# An antibody Fv against a bacterial HMA domain

The binder covers a patch of helices and adjoining loops on a bacterial heavy-metal-associated (HMA) domain-containing protein. This surface presents cysteines, histidines and glutamates, flanked by glycine-containing turns.

Target: MKNYETVLKVTGMTCAHCAAHVTEELSALAGTEKVTVDLRPEGTSSVSVISSRQPGDQELREAVAEAGSYTVTDIIR

Starting Fv: VH: EVQLVQSGAEVKKPGESLKISCKGSGYSFTYHQIGWVRQMPGKGLEWMGIINLINSITRYSPSFQGQVTISADKSISTAYLQWSSLKASDTAMYYCARTDDESDAFLFWGQGTLVTVSS VL: DIQMTQSPSSLSASVGDRVTITCRASQSISDFLNWYQQKPGKAPKLLIYAADSLESGVPSRFSGSGSGTDFTLTISSLQPEDFATYYCQQDKGDRYTFGQGTKVEVK

Heavy- and light-chain residues carry H: and L:, target residues have no prefix, and numbering is sequential along each chain. All structures and binding effects here are inferred by computation, not observed in experiments. Each round is compared with the working design, the best one so far.

## The first CDR loops, His17 and Glu42

Round 1, L:p.Asp31Gln, is expected to give a much weaker binder. L:Asp31 in CDR-L1 hydrogen-bonds to His17, whereas the variant cannot be placed reliably on the target. Glutamine can also form hydrogen bonds, so aspartate's charge or shorter reach may be what matters.

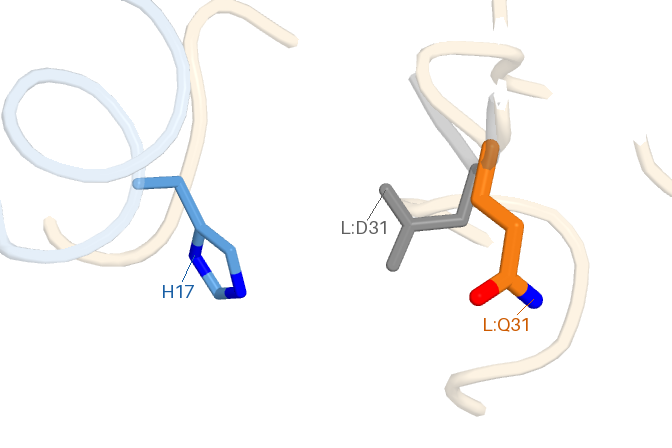
L:p.Asp31Gln beside His17, with the old side chain gray, the new one orange and target residues blue. These views use one predicted model apiece and draw its polar contacts as dashes; the text counts only contacts that most of the models share.

In round 2, H:p.Tyr31Lys/L:p.Asp31Gln, computed binding again goes down sharply. H:Tyr31 in CDR-H1 originally rests against Glu42, but the variant's placement is uncertain. The glutamine alone produces a large drop, so the lysine cannot be judged.

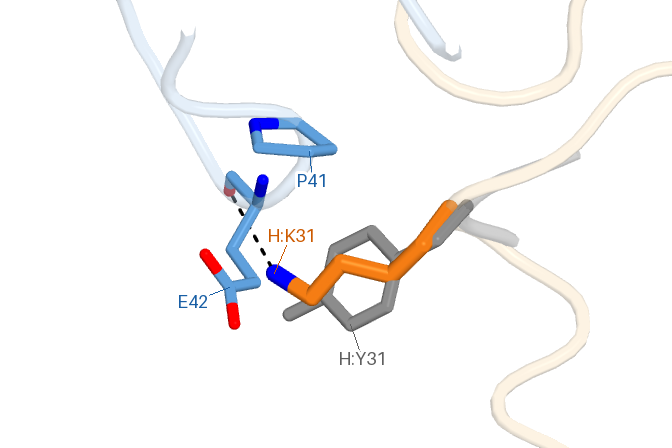
H:p.Tyr31Lys near Pro41 and Glu42.

Round 3, H:p.Tyr31Phe, is predicted to be neutral. Phenylalanine lies against Glu42 as tyrosine does, suggesting that the hydroxyl is dispensable. The starting sequence remains the working design.

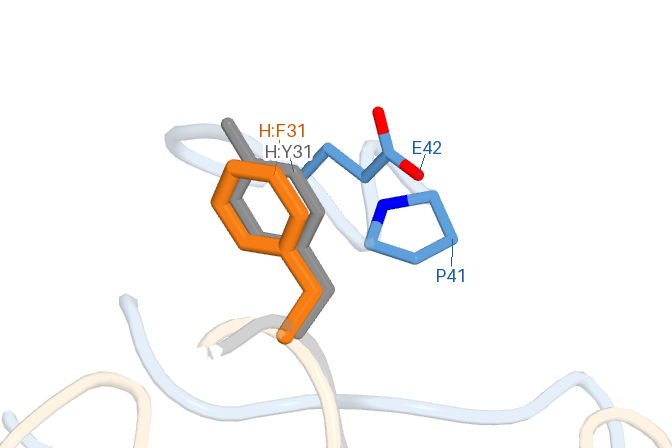
H:p.Tyr31Phe near Pro41 and Glu42.

## Around the Ser69 loop

With H:p.Ile57Gln in round 4, the modelled interaction gets weaker. H:Ile57 in CDR-H2 leans on Ser69, and a flexible polar amide may cover that spot less well. No dependable bound structure emerges to check this.

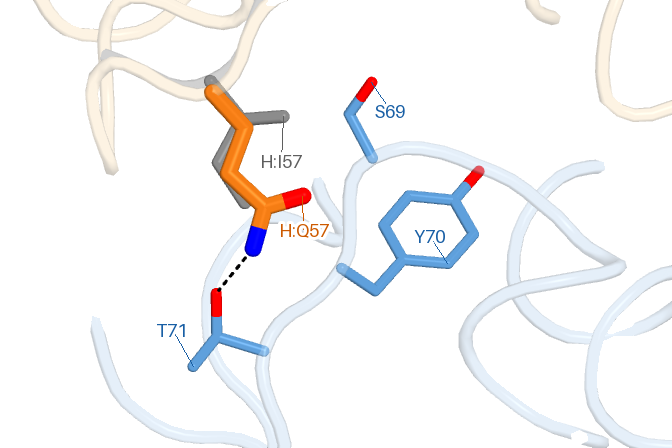
H:p.Ile57Gln beside Ser69, Tyr70 and Thr71.

Round 5, H:p.Asn55Leu, is predicted to be strongly deleterious. H:Asn55 hydrogen-bonds to the Ser69 backbone and to Thr71. Leucine is similar in size but lacks polar groups, a likely reason for the loss, although the variant's position is unresolved.

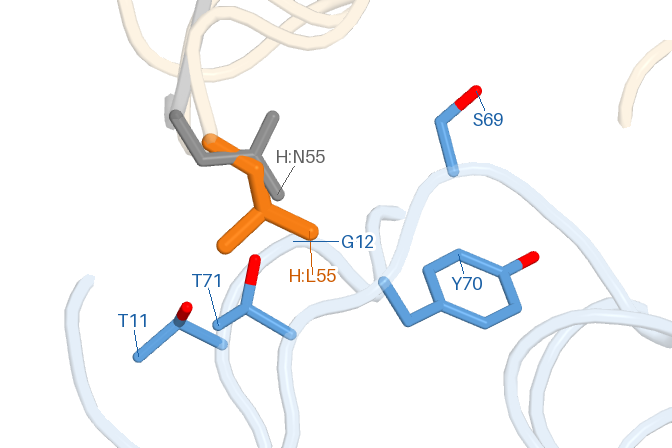
H:p.Asn55Leu, overlaid on the earlier design's pose, near Gly12, Ser69 and Thr71.

Round 6, H:p.Tyr31Phe/L:p.Asp94Gln, is expected to yield a stronger binder. L:Asp94 in CDR-L3 sits near the like-charged Glu66; glutamine removes that pairing, touches Gly68 and hydrogen-bonds to Ser69's side chain and backbone. H:Phe31 stays against Glu42 and is neutral alone, which points to the glutamine as the cause. Elsewhere, H:Gln33 engages Thr14 and H:Arg59 reaches the Ala65 backbone, while H:Ser103 leaves His17 and L:Lys92 leaves His21. Both changes enter the working design.

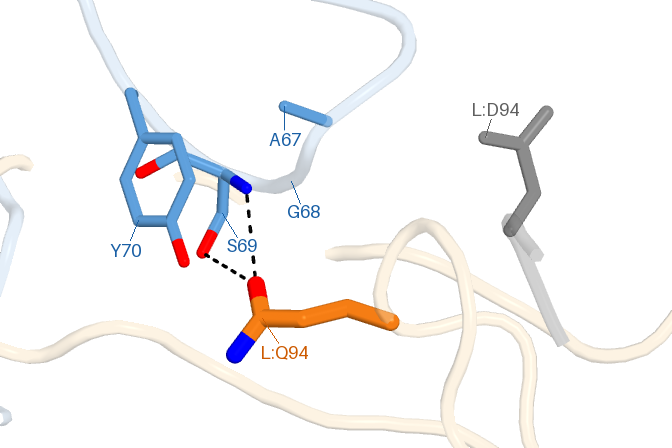
L:p.Asp94Gln near Gly68 and Ser69, with the old binder overlaid on the new pose.

## CDR-H3, CDR-H2 and the cysteine region

Computed binding holds steady in round 7, H:p.Glu102Lys, and the change is not kept. This CDR-H3 position bonds to His17 backbone to backbone with either residue, which probably explains why a charge reversal is tolerated. H:Asp104 also gains a hydrogen bond to Tyr70, without evident benefit.

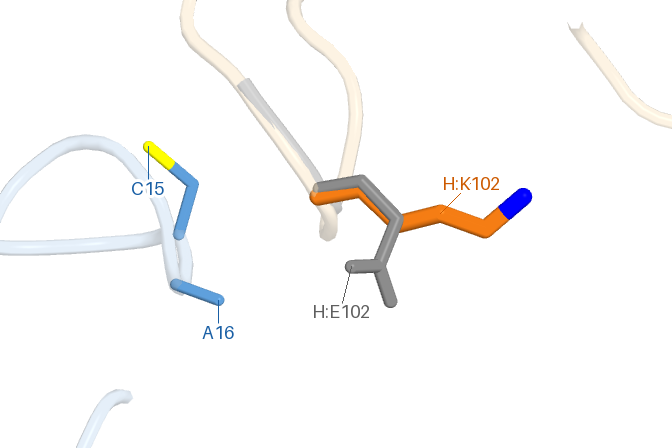
H:p.Glu102Lys near Cys15 and Ala16.

For round 8, H:p.Asn52Gln/H:p.Asp104Tyr, the modelled interaction gets weaker. The longer H:Gln52 keeps asparagine's hydrogen bond to the Gly12 backbone but loses the one to Ser69's. H:Tyr104 trades aspartate's bond to His21 for contact with Cys15, Cys18, His21 and Tyr70, plus hydrogen bonds to Tyr70 and the Ala67 backbone. Meanwhile, H:Gln33 loosens against Thr14 and H:Ile54 against Gly12. Either change could be responsible.

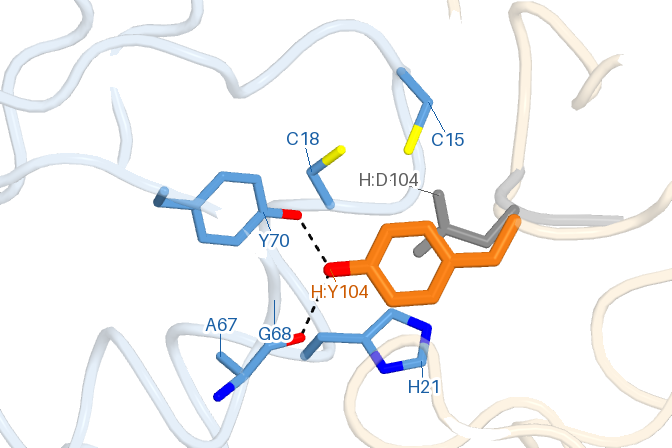
H:p.Asp104Tyr among Cys15, Cys18, His21, Ala67 and Tyr70.

Round 9, H:p.Asn55Ser/H:p.Ile57Met, is predicted to be deleterious. The shorter H:Ser55 holds the Ser69 backbone but no longer bonds to Thr71, while H:Met57 spreads from Ser69 onto Tyr70 and Thr71. H:Asp101 also loses its backbone bond to Ala16. The added surface apparently fails to repay the lost hydrogen bonds, though the changes cannot be separated.

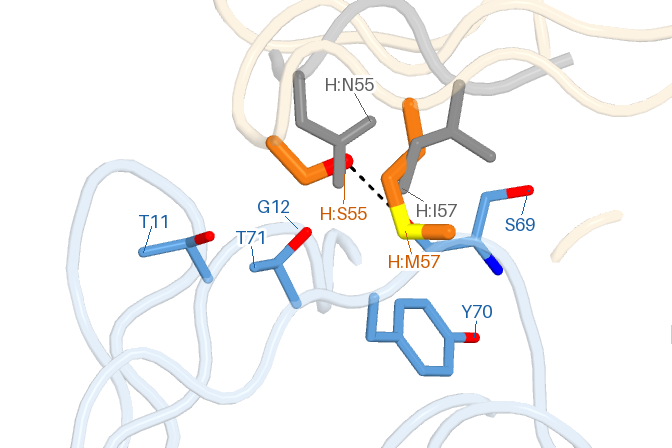
H:p.Asn55Ser/H:p.Ile57Met beside Ser69, Tyr70 and Thr71.

Computed binding goes down with H:p.Asn52Phe/H:p.Ile54Pro in round 10. H:Phe52 still touches Ser69, but its ring cannot reproduce asparagine's bonds to the Gly12 and Ser69 backbones. H:Pro54 only grazes Thr14, where isoleucine covers both Gly12 and Thr14. Neighbouring H:Gln33, H:Ile57 and H:Arg59 lose contacts too, suggesting a wider disturbance.

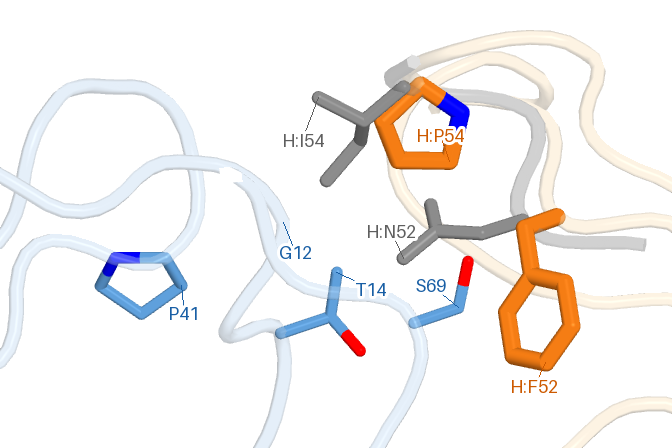
H:p.Asn52Phe/H:p.Ile54Pro near Gly12, Thr14 and Ser69.

Round 11, H:p.Asp100Trp/H:p.Asp104Tyr, is expected to give a weaker binder. H:Asp100 is only marginally in contact with Cys15, and tryptophan merely skims Thr14 and Cys15. H:Tyr104 gives up the His21 bond, meets both cysteines and hydrogen-bonds to Tyr70. L:Gln94 loses its bond to the Ser69 side chain, and L:Arg95 its salt bridge with Glu66. The bulky rings may shift the fit; the round 6 design stands.

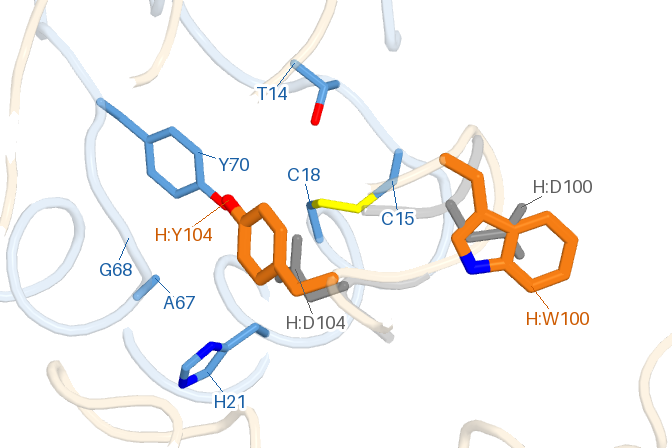
H:p.Asp100Trp/H:p.Asp104Tyr near Thr14, Cys15, Cys18 and Tyr70.

## His21 and the peripheral contacts

In round 12, H:p.Ile57Val/L:p.Asp91Glu, the modelled interaction gets stronger. Valine preserves the contact with Ser69. In CDR-L3, L:Asp91 scarcely reaches His21, whereas the longer glutamate lies against it and forms a hydrogen bond. H:Asp104 switches its own bond from His21 to Tyr70. The extra reach is a plausible explanation, but neither change is tested alone. Both are carried forward.

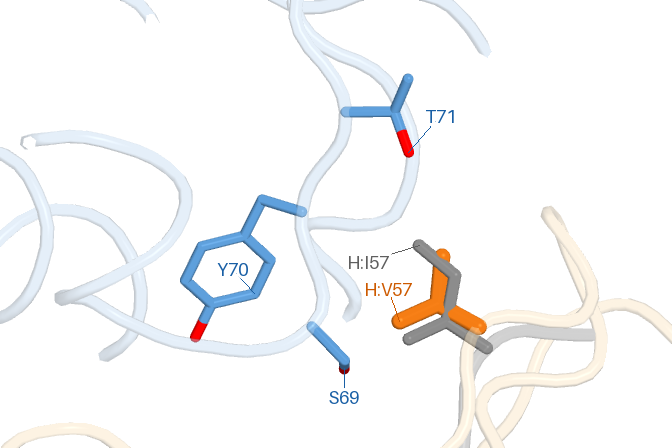
H:p.Ile57Val beside Ser69, Tyr70 and Thr71.

Round 13, H:p.Glu102Ser, leaves computed binding about where it is. The main-chain bond to His17 persists, as with lysine, so the side chain seems to matter little.

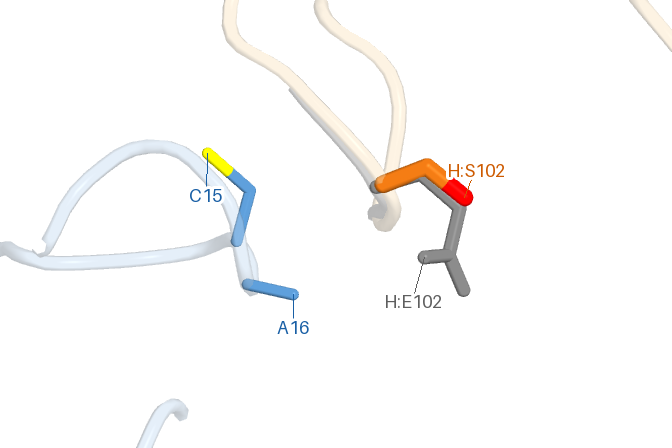
H:p.Glu102Ser near Cys15 and Ala16.

The pair H:p.Phe31Leu/H:p.Arg59Lys in round 14 is predicted to be neutral. Leucine takes over the contact with Glu42. H:Lys59 lacks arginine's bond to the Gly68 backbone, but still bonds to Ala65's and lies along Gly68 and Ser69, which apparently suffices.

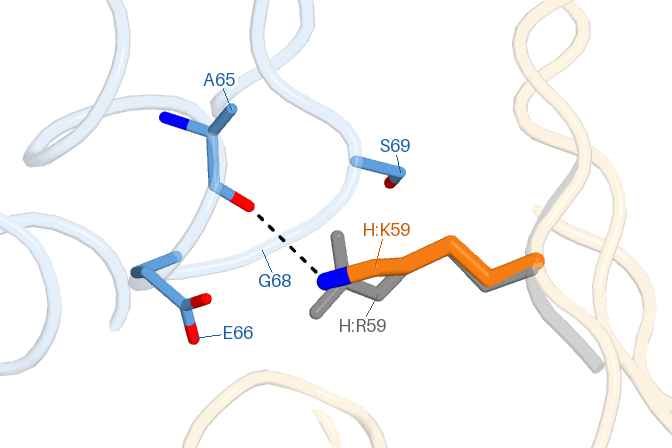
H:p.Arg59Lys beside Ala65, Gly68 and Ser69.

With H:p.Phe31Arg in round 15, the modelled interaction is essentially unchanged. Arginine keeps the Glu42 contact and adds a salt bridge, whose value may be offset by the cost of shedding water. The working design remains that of round 12.

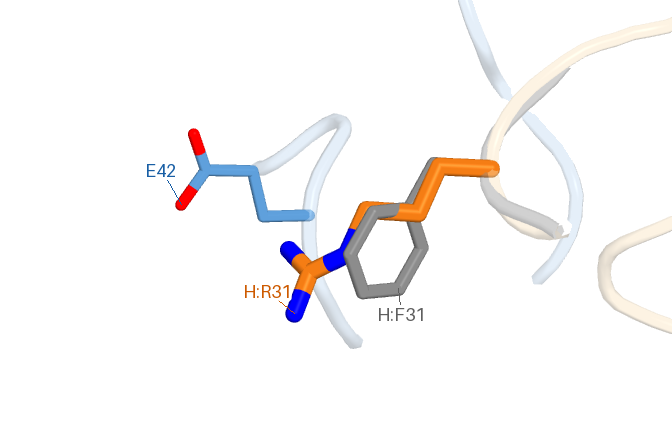
H:p.Phe31Arg beside Glu42.

## Along the stretch from Thr14 to His21

In round 16, H:p.Asp104Leu, computed binding goes up substantially. Aspartate's hydrogen bond to Tyr70 gives way to leucine nestled against Cys15, Cys18 and His21. Sulfur atoms and a histidine ring probably suit a nonpolar partner better than a carboxylate. Tyrosine also reaches the cysteines in rounds 8 and 11, but is bulkier and comes with other changes, so those losses do not isolate it. Leucine joins the working design.

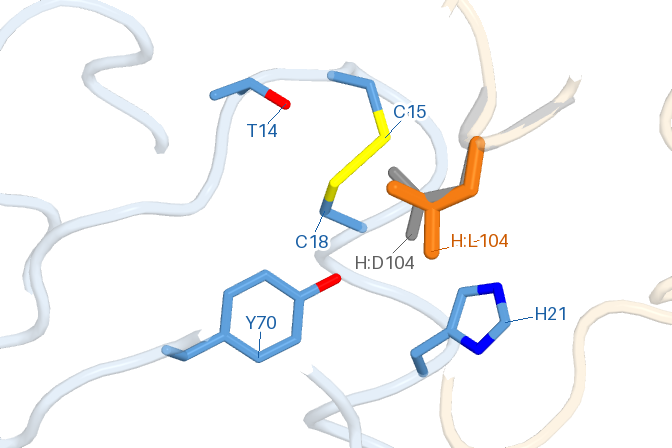
H:p.Asp104Leu among Cys15, Cys18, His21 and Tyr70.

Round 17, H:p.Asp101Ser, is predicted to be neutral and is not adopted. The bond to Ala16 runs between backbones and survives the swap, while a new contact between L:Ala50 and His17 makes no clear difference.

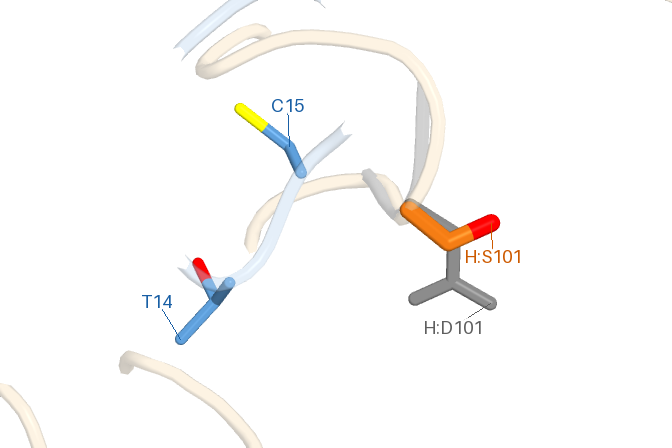
H:p.Asp101Ser near Thr14 and Cys15.

Round 18, H:p.Phe31Tyr/H:p.Gln33Thr, is expected to give a weaker binder. H:Gln33 lies against Thr14 and hydrogen-bonds to it and to Ser69; the shorter threonine only brushes them. H:Tyr31 keeps the Glu42 contact and is interchangeable with phenylalanine in round 3, so the loss probably comes from position 33.

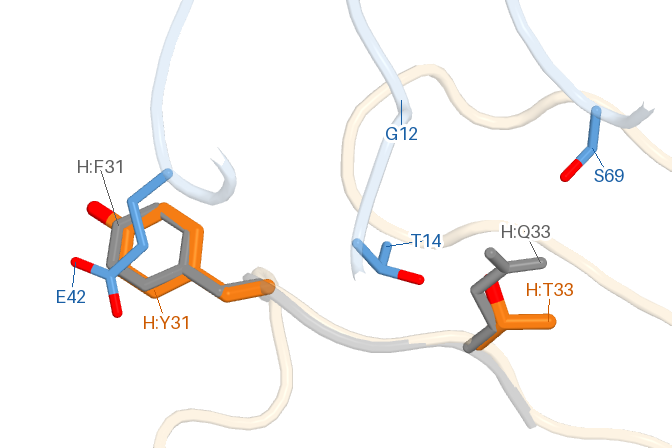
H:p.Phe31Tyr/H:p.Gln33Thr near Thr14, Glu42 and Ser69.

## What the target asks of a binder

The best design overall comes from round 16 and carries H:p.Tyr31Phe/H:p.Ile57Val/H:p.Asp104Leu/L:p.Asp91Glu/L:p.Asp94Gln. It is expected to be a much stronger binder than the starting Fv, and its interface is modelled with confidence.

Final Fv: VH: EVQLVQSGAEVKKPGESLKISCKGSGYSFTFHQIGWVRQMPGKGLEWMGIINLINSVTRYSPSFQGQVTISADKSISTAYLQWSSLKASDTAMYYCARTDDESLAFLFWGQGTLVTVSS VL: DIQMTQSPSSLSASVGDRVTITCRASQSISDFLNWYQQKPGKAPKLLIYAADSLESGVPSRFSGSGSGTDFTLTISSLQPEDFATYYCQQEKGQRYTFGQGTKVEVK

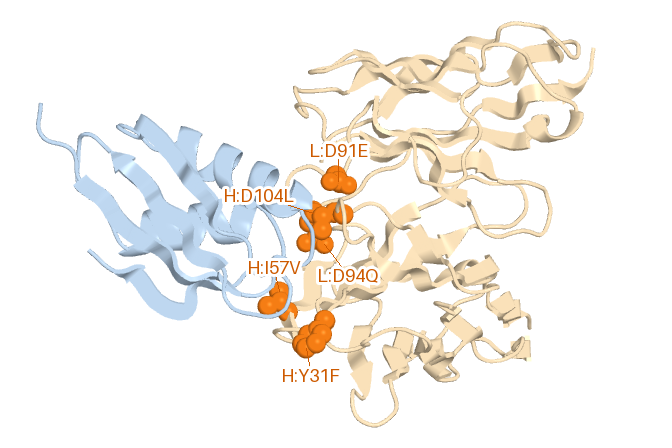
The final complex, with the target pale blue, the binder pale orange and side chains that differ from the start as orange spheres.

The predictions favor a medium-sized aliphatic residue, leucine, at H:104 against Cys15, Cys18 and His21. The nearby histidines suit carboxylates: aspartate at L:31 for His17 and, less certainly, glutamate at L:91 for His21.

Around Gly12, Thr14, Ser69 and Thr71, they favor amides of matching length: glutamine at H:33 and L:94, and asparagine at H:52 and H:55. The evidence for H:52 comes only from paired changes. Branched nonpolar residues at H:54 and H:57 and a long basic residue at H:59 complete this face.

H:31 tolerates aromatic, aliphatic or basic side chains against Glu42, and H:101 and H:102, which bond through their backbones, accept the replacements tried. The computed results argue against an acid at L:94 near Glu66, glutamine at L:31 or H:57, shortening or removing the hydrogen-bonding amides, and adding bulky rings at the expense of existing polar contacts.